# Fitting a nanobody to glucose-1-phosphate thymidylyltransferase

A surface that mixes opposite charges with nonpolar patches poses an awkward chemical problem. Burying a charge costs it its water, so a binder must supply compensating partners while also fitting the uncharged surface nearby. Here the site combines a helical stretch rich in acids with lysine- and arginine-bearing loops, on a glucose-1-phosphate thymidylyltransferase from the Nitrospinae/Tectomicrobia group.

Target sequence: MSVTAATAYFLRLAEFPHRELFDGLAHVWEAVRDLEAFTQCLVEEPGLPEGTESDLRGLRVEDGLIASEGLFLAKRRFRVARAGVRIEVGVRIEPGVVVKGPSVLCAGAELRHGAYLRGSCLIGPDAIVGHATEVKNSLFLNHADAGHFAYVGDSLLGAGANLGAGAKLANLQLRTEEEKRGKGKPRSIRIRVEGQSLDTGLRKFGAVVGDDAEVGCNAVTSPGTLLGPGCWVTPNANVPKGIYPPAHLIRSEASRVEVTPRPR

Starting nanobody: QVQLQESGGGLVQAGGSLRLSCAVSGILVSEETMYWYRQAPGKQRELVAIILIGGRTLYADSAKGRFTISRDNTKNTVYLQMDNLKPEDTAVYYCNANIQEDKYWGQGTQVTVSS

Predicted complex (target, then binder):
């Protein structure tokens, strides 16, 4: 099994109703590349009815988004074409939530007060986007949970994965002078795999958080971090880019400062 | 700089066919997800078809079974083959590339389907 294959991270992928996102992928992060297009097509799926006034009670609909103004419970599946949002049965949304399209909220997904979904969000069955958590171009598999003021950008959360309060999956590399000046193609994120440098082709890529991994409160992962299933990341850890094996404890030492010339 | 240029539109009778072309420069069509959208008068721009980097294709309900997106990597060109055209397919058709928050649009090509 390749350490970059989706099945190396997502042991229960067969239970995810939209698992075809991963069909034919050589590397798990390619799902991040494809997620917007895939999510858009799920919203456009044939046979998915438009939400009626009764279906939308508690939601304000605008071009490109929905905003919750009260408690919302989905009693049937529907799309909100104006917003680009698909909602399945059992979805619960608390007040103060904004969801931009394209986004799909799978059966039983829960969006808690102040959650902000910035588009291209595919939120799996019974997954939780918690209070003030921000999500962008990211996948939550079944029961994945980012319960409190997390940042989840360009990332894939495995089934039952949990982000502790304030965890941040950083998705953008520090820019060079040329990138800040707008010259040339911005650098993609590269990941070392078994002694070889692989080009992900992504300029923005957060993390792959394997099934049942636990990411501690205020932990920060660097762009291009892949956590094997069942990993524990301790609170406040700084997790460098790279691939981490399953069922390992990941912690960082107390702060010390190192000063070197930056790459030009 | 990224440029997209559509061509191949025109007037066609209902039941007819057209092939739209999108010539692309500044990026490789083999390395980016490419889209076709359309916009009828008084309506919102809507998705028609997508071709993913790996070659997998996805279609909106209105296009499924009648339209085919494809690409020619040596000509750096994306195509939309439209068969069994209906008057409701009348619209300006746009080619689009979306590269991680950078969106590039062509100028559009008019397709008119007479009954």
């Amino acid at each position: 099994m390749s350490v970059t294959a989706a099945t190396a991270y997502f042991l229960r992928l067969a239970e995810f109703p939209h698992r075809e996102l991963f069909d034919g992928l050589a590397h798990v992060w390619e799902a991040v590349r494809d997620l917007e297009a895939f999510t858009q097509c799920l919203v456009e799926e044939p046979g998915l009815p438009e939400g009626t006034e009764s279906d939308l009670r508690g939601l304000r609909v605008e071009d490109g988004l929905i905003a919750s103004e009260g408690l919302f419970l989905a009693k049937r599946r529907f799309r909100v074409a104006r917003a680009g949002v698909r909602i399945e049965v059992g979805v619960r949304i608390e007040p103060g939530v904004v969801v931009k399209g394209p986004s799909v909220l799978c059966a039983g997904a829960e969006l808690r007060h102040g959650a902000y979904l910035r588009g291209s969000c595919l939120i799996g069955p019974d997954a939780i986007v918690g209070h003030a958590t921000e999500v962008k171009n990211s996948l939550f598999l079944n029961h994945a949970d980012a319960g409190h003021f997390a940042y989840v950008g360009d990332s894939l959360l495995g089934a039952g994965a949990n982000l502790g309060a304030g965890a941040k999956l950083a998705n953008l590399q520090l820019r060079t002078e040329e990138e800040k000046r707008g010259k040339g193609k911005p650098r993609s994120i590269r990941i070392r795999v078994e002694g070889q440098s692989l080009d992900t082709g992504l300029r923005k890529f957060g993390a792959v958080v394997g099934d049942d991994a636990e990411v501690g409160c205020n932990a920060v992962t660097s762009p291009g971090t892949l956590l094997g299933p069942g990993c524990w990341v301790t609170p406040n850890a700084n997790v460098p880019k790279g691939i981490y094996p399953p069922a390992h404890l990941i912690r960082s030492e107390a702060s010390r400062v190192e000063v070197t010339p930056r790459p030009r | 700089q990224v440029q997209l240029q559509e061509s191949g539109g025109g007037l066609v009778q209902a039941g007819g066919s057209l092939r739209l072309s999108c010539a692309v420069s500044g990026i490789l069509v083999s390395e980016e997800t490419m889209y076709w959208y359309r916009q009828a008068p008084g309506k919102q721009r809507e998705l028609v078809a997508i071709i993913l980097i790996g070659g997998r294709t996805l279609y909106a309900d209105s296009a499924k079974g009648r339209f085919t997106i494809s690409r020619d990597n040596t000509k750096n060109t994306v195509y939309l083959q439209m068969d069994n055209l209906k008057p409701e397919d009348t619209a300006v058709y746009y080619c689009n590339a979306n590269i991680q928050e950078d969106k590039y649009w062509g100028q559009g090509t008019q397709v008119t389907v007479s009954s």

Residues are numbered sequentially along each chain, not by an antibody convention. All structures and binding outcomes here are computed, not measured.

The nanobody's CDR2 loop initially lies against the target's helical residues Arg33, Asp34, Ala37 and Cys41, while CDR3 reaches Glu36, Lys136 and the loop from Leu202 to Lys204. Each mutant is made from the running best and compared with it.

## 1. I50T/L58V

With these two CDR2 mutations, the nanobody is expected to be a much weaker binder. Its Ile50 originally packs against target Ala37, and its Leu58 against Cys41. Threonine is smaller and more polar than isoleucine, and valine is shorter than leucine, so nonpolar coverage of the helix may suffer. No reliable pose emerges to test that inference, and the starting design remains the running best.

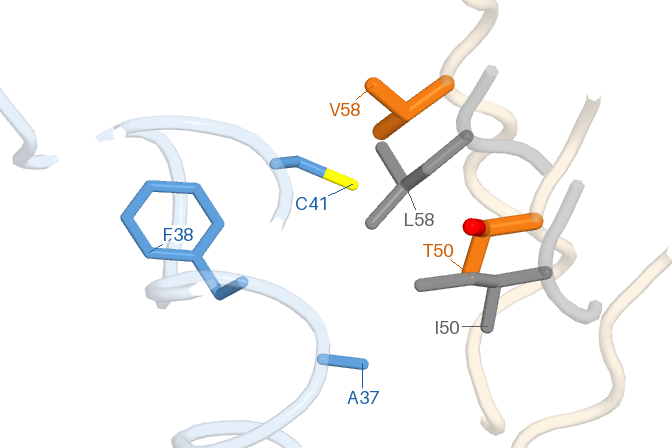
L58V and I50T near target Ala37, Phe38 and Cys41, with old side chains gray, new ones orange and target residues blue. Each close-up shows one of several predicted models, with close polar atoms joined by dashes; some don't hold up in repeat predictions, and the text doesn't count them.

## 2. I53V/R56K/L58M/N98R

This mutant is expected to be a stronger binder and becomes the running best. In CDR2, Val53 keeps the packing against target Arg33, while the long, flexible Met58 reaches Phe38 as well as Cys41. Lys56 only grazes target Glu20, giving up arginine's hydrogen bond to that backbone.

In CDR3, Arg98 replaces a hydrogen bond to target Glu36 with a salt bridge, and the binder's Glu101 gains packing against Lys204. Broader nonpolar contact is a plausible benefit, but no single mutation can take the credit.

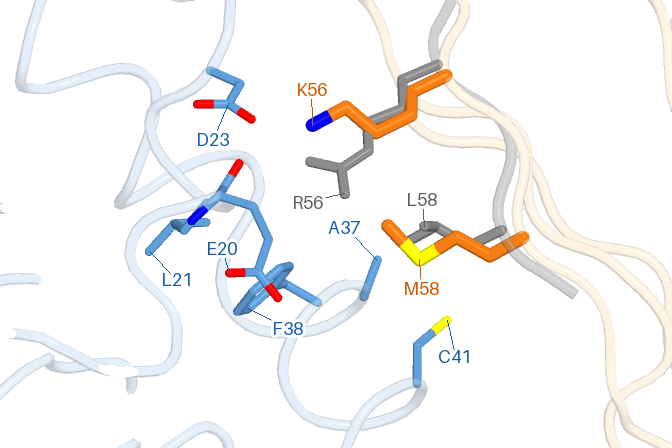
L58M and R56K beside target Glu20, Phe38 and Cys41.

## 3. Y35K/R98N

A stronger binder is expected from this pair, and both mutations are carried forward. In CDR1, Tyr35 had rested on target Ala37; Lys35 instead forms a salt bridge with Glu36 and a hydrogen bond to Gln40. Binder position 98 returns to asparagine and hydrogen-bonds to Glu36. The positive partner for this acid has thus moved between loops, perhaps to a more comfortable geometry.

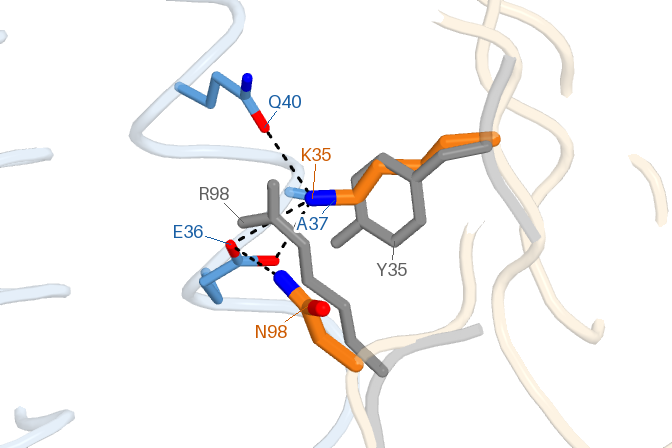
Y35K and R98N around target Glu36, Ala37 and Gln40.

## 4. L28I/K35Y/K56R/N98R

Together, these mutations are expected to give a weaker binder, so mutant 3 stays in place. Tyr35 returns to target Ala37 and Arg98 to its salt bridge with Glu36, undoing the previous exchange. Arg56 packs against target Glu20 and bonds to its backbone, where lysine had no steady contact. Neither leucine nor isoleucine at CDR1 position 28 engages the target. Reversing the exchange may explain the decline, though the other mutations could contribute.

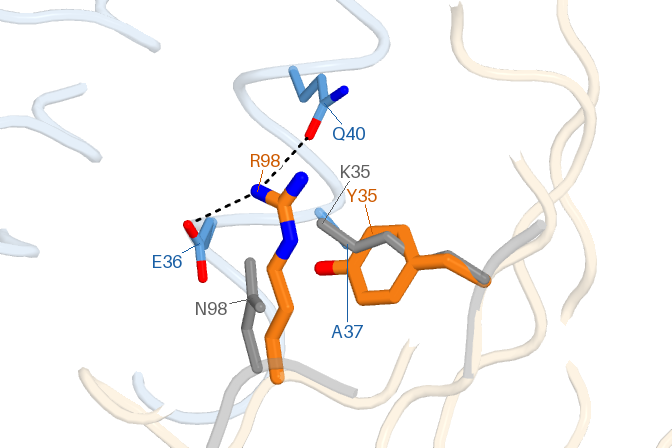
K35Y and N98R beside target Glu36, Ala37 and Gln40.

## 5. Q100E/D102E

The CDR3 double mutant is expected to be a weaker binder and is set aside. Gln100 had packed against target Leu202 and Lys204 and hydrogen-bonded to the backbone of Arg203 and Lys204. Glu100 trades all this for a salt bridge with Arg203. Glu102 loses the bridge that the shorter aspartate made to that arginine, and Glu101 loses its packing on Lys204.

Elsewhere, binder Glu31 and Glu32 pair with target Lys185 and Arg203, respectively, and Leu52 packs on Asp34. These gains apparently cannot replace a close fit to the loop. Unlike glutamine, a charged glutamate side chain cannot donate hydrogen bonds.

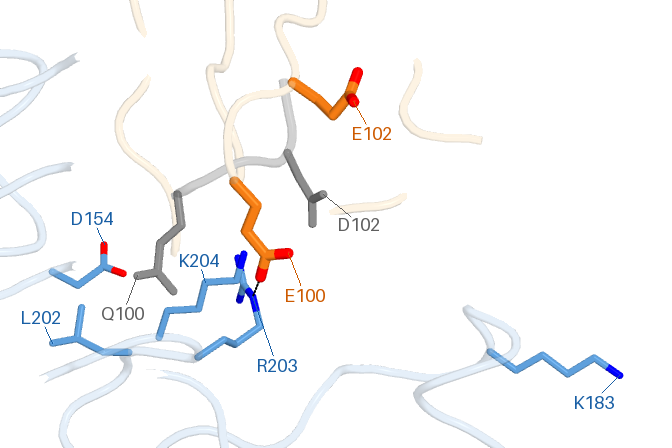
Q100E and D102E near target Leu202, Arg203 and Lys204.

## 6. I50N/N98Q

This pair is expected to make a weaker binder, leaving the running best unchanged. Where Ile50 packed on target Ala37, the polar Asn50 merely brushes Ala37, Gln40 and Cys41. Gln98, one methylene longer than asparagine, lies against target Glu36 without the hydrogen bond. Either change could matter, although the result agrees with mutant 1 in suggesting a nonpolar preference at position 50.

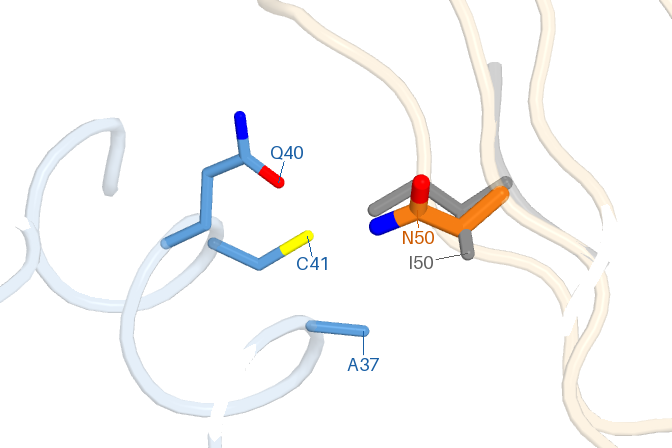
I50N facing target Ala37, Gln40 and Cys41.

## 7. G26R/K35P/Q100L/E101D

A much weaker binder is expected here, and none of the mutations is kept. No dependable pose is obtained, so only the former contacts offer clues. Binder Gly26 had no steady contact, but proline cannot reproduce Lys35's bonds to target Glu36 and Gln40. Leucine lacks the amide of Gln100, and aspartate shortens the reach of Glu101, which bridged target Lys136 and Lys204. Several anchors are probably disturbed at once.

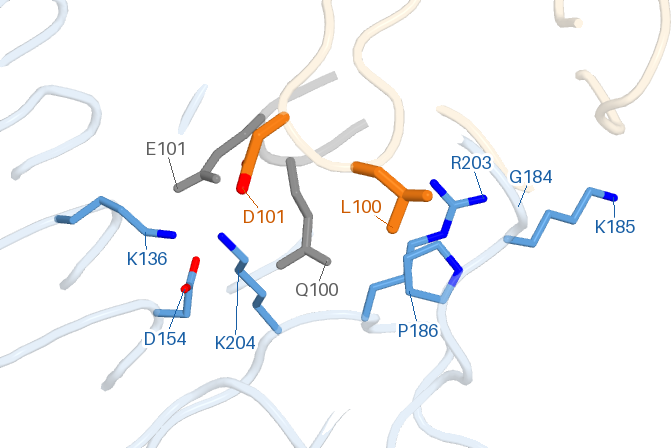
Q100L and E101D, laid onto the earlier design's pose, near target Lys136, Arg203 and Lys204.

## 8. I99L/Y104K

With both CDR3 mutations, the nanobody is expected to be a weaker binder, and mutant 3 remains the running best. Leu99 skims target Arg203 just as isoleucine did, and neither tyrosine nor lysine at 104 holds a contact. The losses fall on their neighbours: binder Glu101 stops packing on Lys204, and Asp102 loses its salt bridge with Arg203. A shift in the loop's shape or charge balance may be responsible.

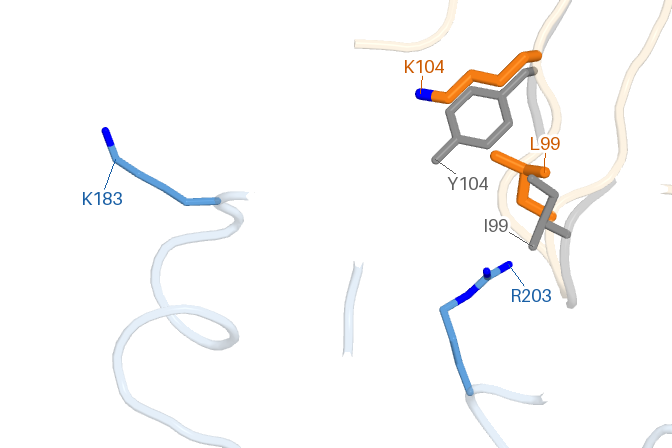
I99L and Y104K near target Lys183 and Arg203.

## 9. E32Y/K35Y

This CDR1 pair is expected to yield a stronger binder and is adopted. Glu32 had no steady partner, whereas Tyr32 lightly touches target Arg203. Tyr35 exchanges lysine's bonds to Glu36 and Gln40 for packing on Ala37. Elsewhere, binder Leu52 packs on Asp34, Met58 gains Ala37, and Gln100 adds a hydrogen bond to Asp154.

The nanobody may be seating more closely overall. Tyr35 also appeared in mutant 4, so its value cannot be separated from its surroundings, but the Lys35 salt bridge is evidently dispensable.

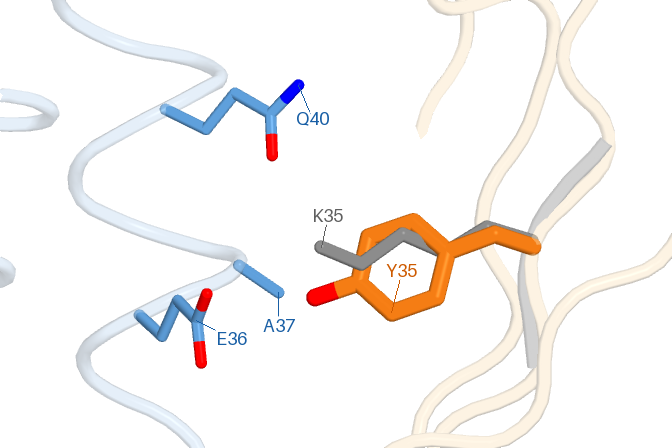
K35Y beside target Glu36, Ala37 and Gln40.

## 10. Y35P/Y104W

The mutant is expected to be a weaker binder and is not retained. Pro35 loses tyrosine's packing on target Ala37, and Trp104 loses the hydrogen bond that Tyr104 makes to Lys185 in the running best. Binder Asn98 also releases Glu36, although Met58 gains Phe38. Proline may distort the local backbone, while tryptophan lacks tyrosine's hydroxyl; either could account for the result.

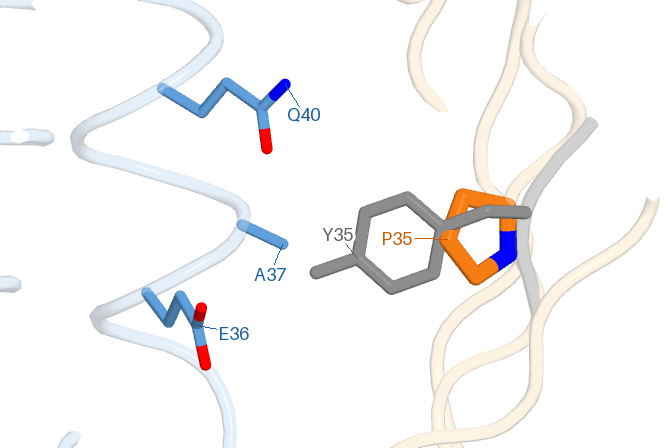
Y35P near target Glu36, Ala37 and Gln40.

## 11. I99L

On its own, this mutation is expected to give a stronger binder, which becomes the running best. The contacts do not explain why. Ile99 packed on target Arg33, whereas Leu99 only grazes Arg33 and Gly201, and binder Asn98 loses its hydrogen bond to Glu36. Moving the side-chain branch away from the backbone might ease the conformation of CDR3. The contrast with mutant 8 points to Y104K or to the different background there.

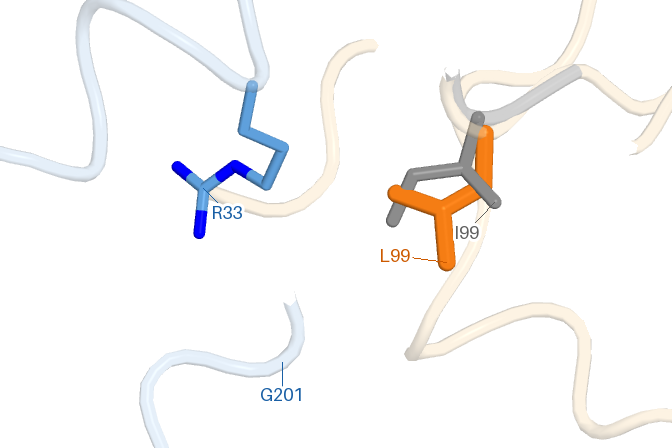
I99L near target Arg33 and Gly201.

## 12. V53F

Phenylalanine at this CDR2 position is expected to make a much weaker binder, so valine stays. Val53 packs on target Arg33; Phe53 also reaches Glu30 and makes a backbone hydrogen bond to Asp34. Binder Tyr35 gains packing on Ala37 and Ile50 on Cys41, while Met58 shifts from Ala37 to Phe38. The added contacts do not account for the decline. Possibly the ring displaces CDR2 or shields charged groups from water.

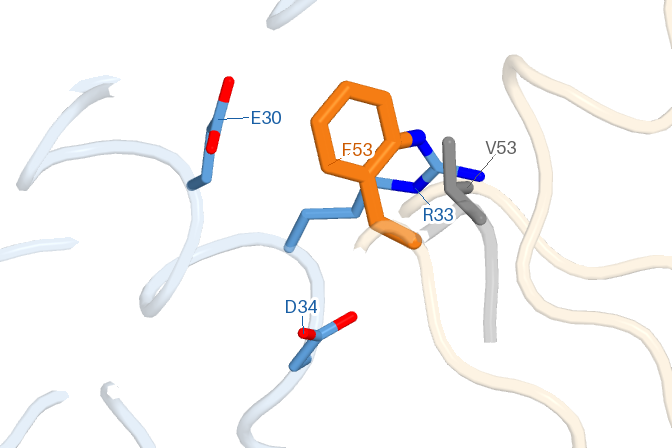
V53F against target Glu30, Arg33 and Asp34.

## 13. G26D/V53W

This combination is expected to be a much weaker binder and is dropped. Asp26 just reaches target Lys185, where glycine had no steady contact. Trp53 extends beyond Arg33 to Glu30, and binder Tyr35 gains packing on Ala37. The resemblance to mutant 12 suggests that aromatic bulk suits position 53 poorly, though replacing the flexible glycine may carry its own cost.

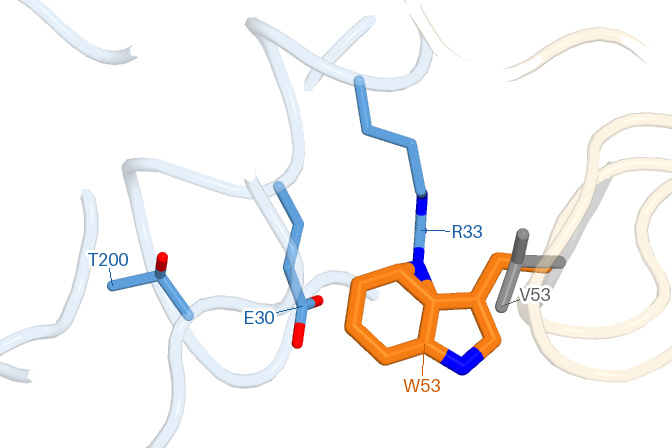
V53W near target Glu30, Arg33 and Thr200.

## 14. Y32T/K56R

These mutations are expected to produce a much weaker binder, and the running best stands. Thr32 loses tyrosine's light contacts with target Lys185 and Arg203. Arg56 packs on Glu20 and bonds to its backbone, where lysine barely reached. Binder Asn98 regains its bond to Glu36, but Met58 leaves Ala37. These modest changes hardly explain so large a decline, and the two mutations cannot be separated.

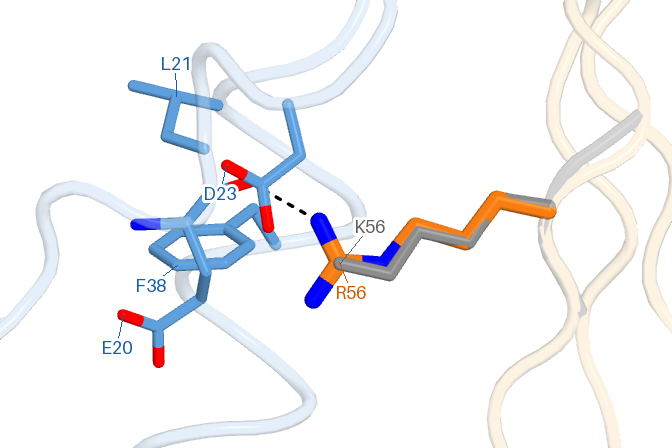
K56R near target Glu20, Leu21, Asp23 and Phe38.

## What the target asks of a binder

The overall best is mutant 11, which carries E32Y/I53V/R56K/L58M/I99L relative to the start. It is expected to be a much stronger binder than the starting nanobody, and its interface is modelled with confidence.

Final sequence: QVQLQESGGGLVQAGGSLRLSCAVSGILVSEYTMYWYRQAPGKQRELVAIILVGGKTMYADSAKGRFTISRDNTKNTVYLQMDNLKPEDTAVYYCNANLQEDKYWGQGTQVTVSS

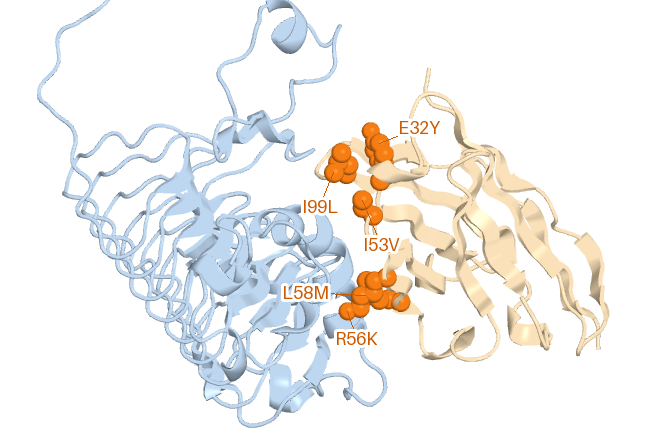
The final complex, with the target pale blue, the binder pale orange and side chains that differ from the start as orange spheres.

Along the target helix, the predictions favor moderately sized nonpolar side chains: binder Ile50 on Ala37, Leu52 on Asp34, Val53 on Arg33, and Met58 across Ala37 and Cys41. The framework extends this surface, with Tyr37 hydrogen-bonding to target Gln40, Leu47 packing on Gln40 and Glu44, and Asp61 resting on Pro46.

In CDR3, they favor precisely placed polar groups. Binder Gln100 supplies a neutral amide, bonding to target Asp154 and the backbone of Arg203 and Lys204. Glu101 pairs with Lys136 and Lys204, Asp102 with Arg203, and Lys103 with Glu36. Leucine is preferred at binder position 99 in this background, while Tyr32 and Lys56 are supported only in combination with other mutations.

The clearest thing to avoid is an aromatic ring at binder position 53. Results from combined mutations also argue against polar residues at 50, proline at 35, restoring arginine at 56, and altering the length or charge of residues 100 to 102. Here the predictions favor fit over added contacts.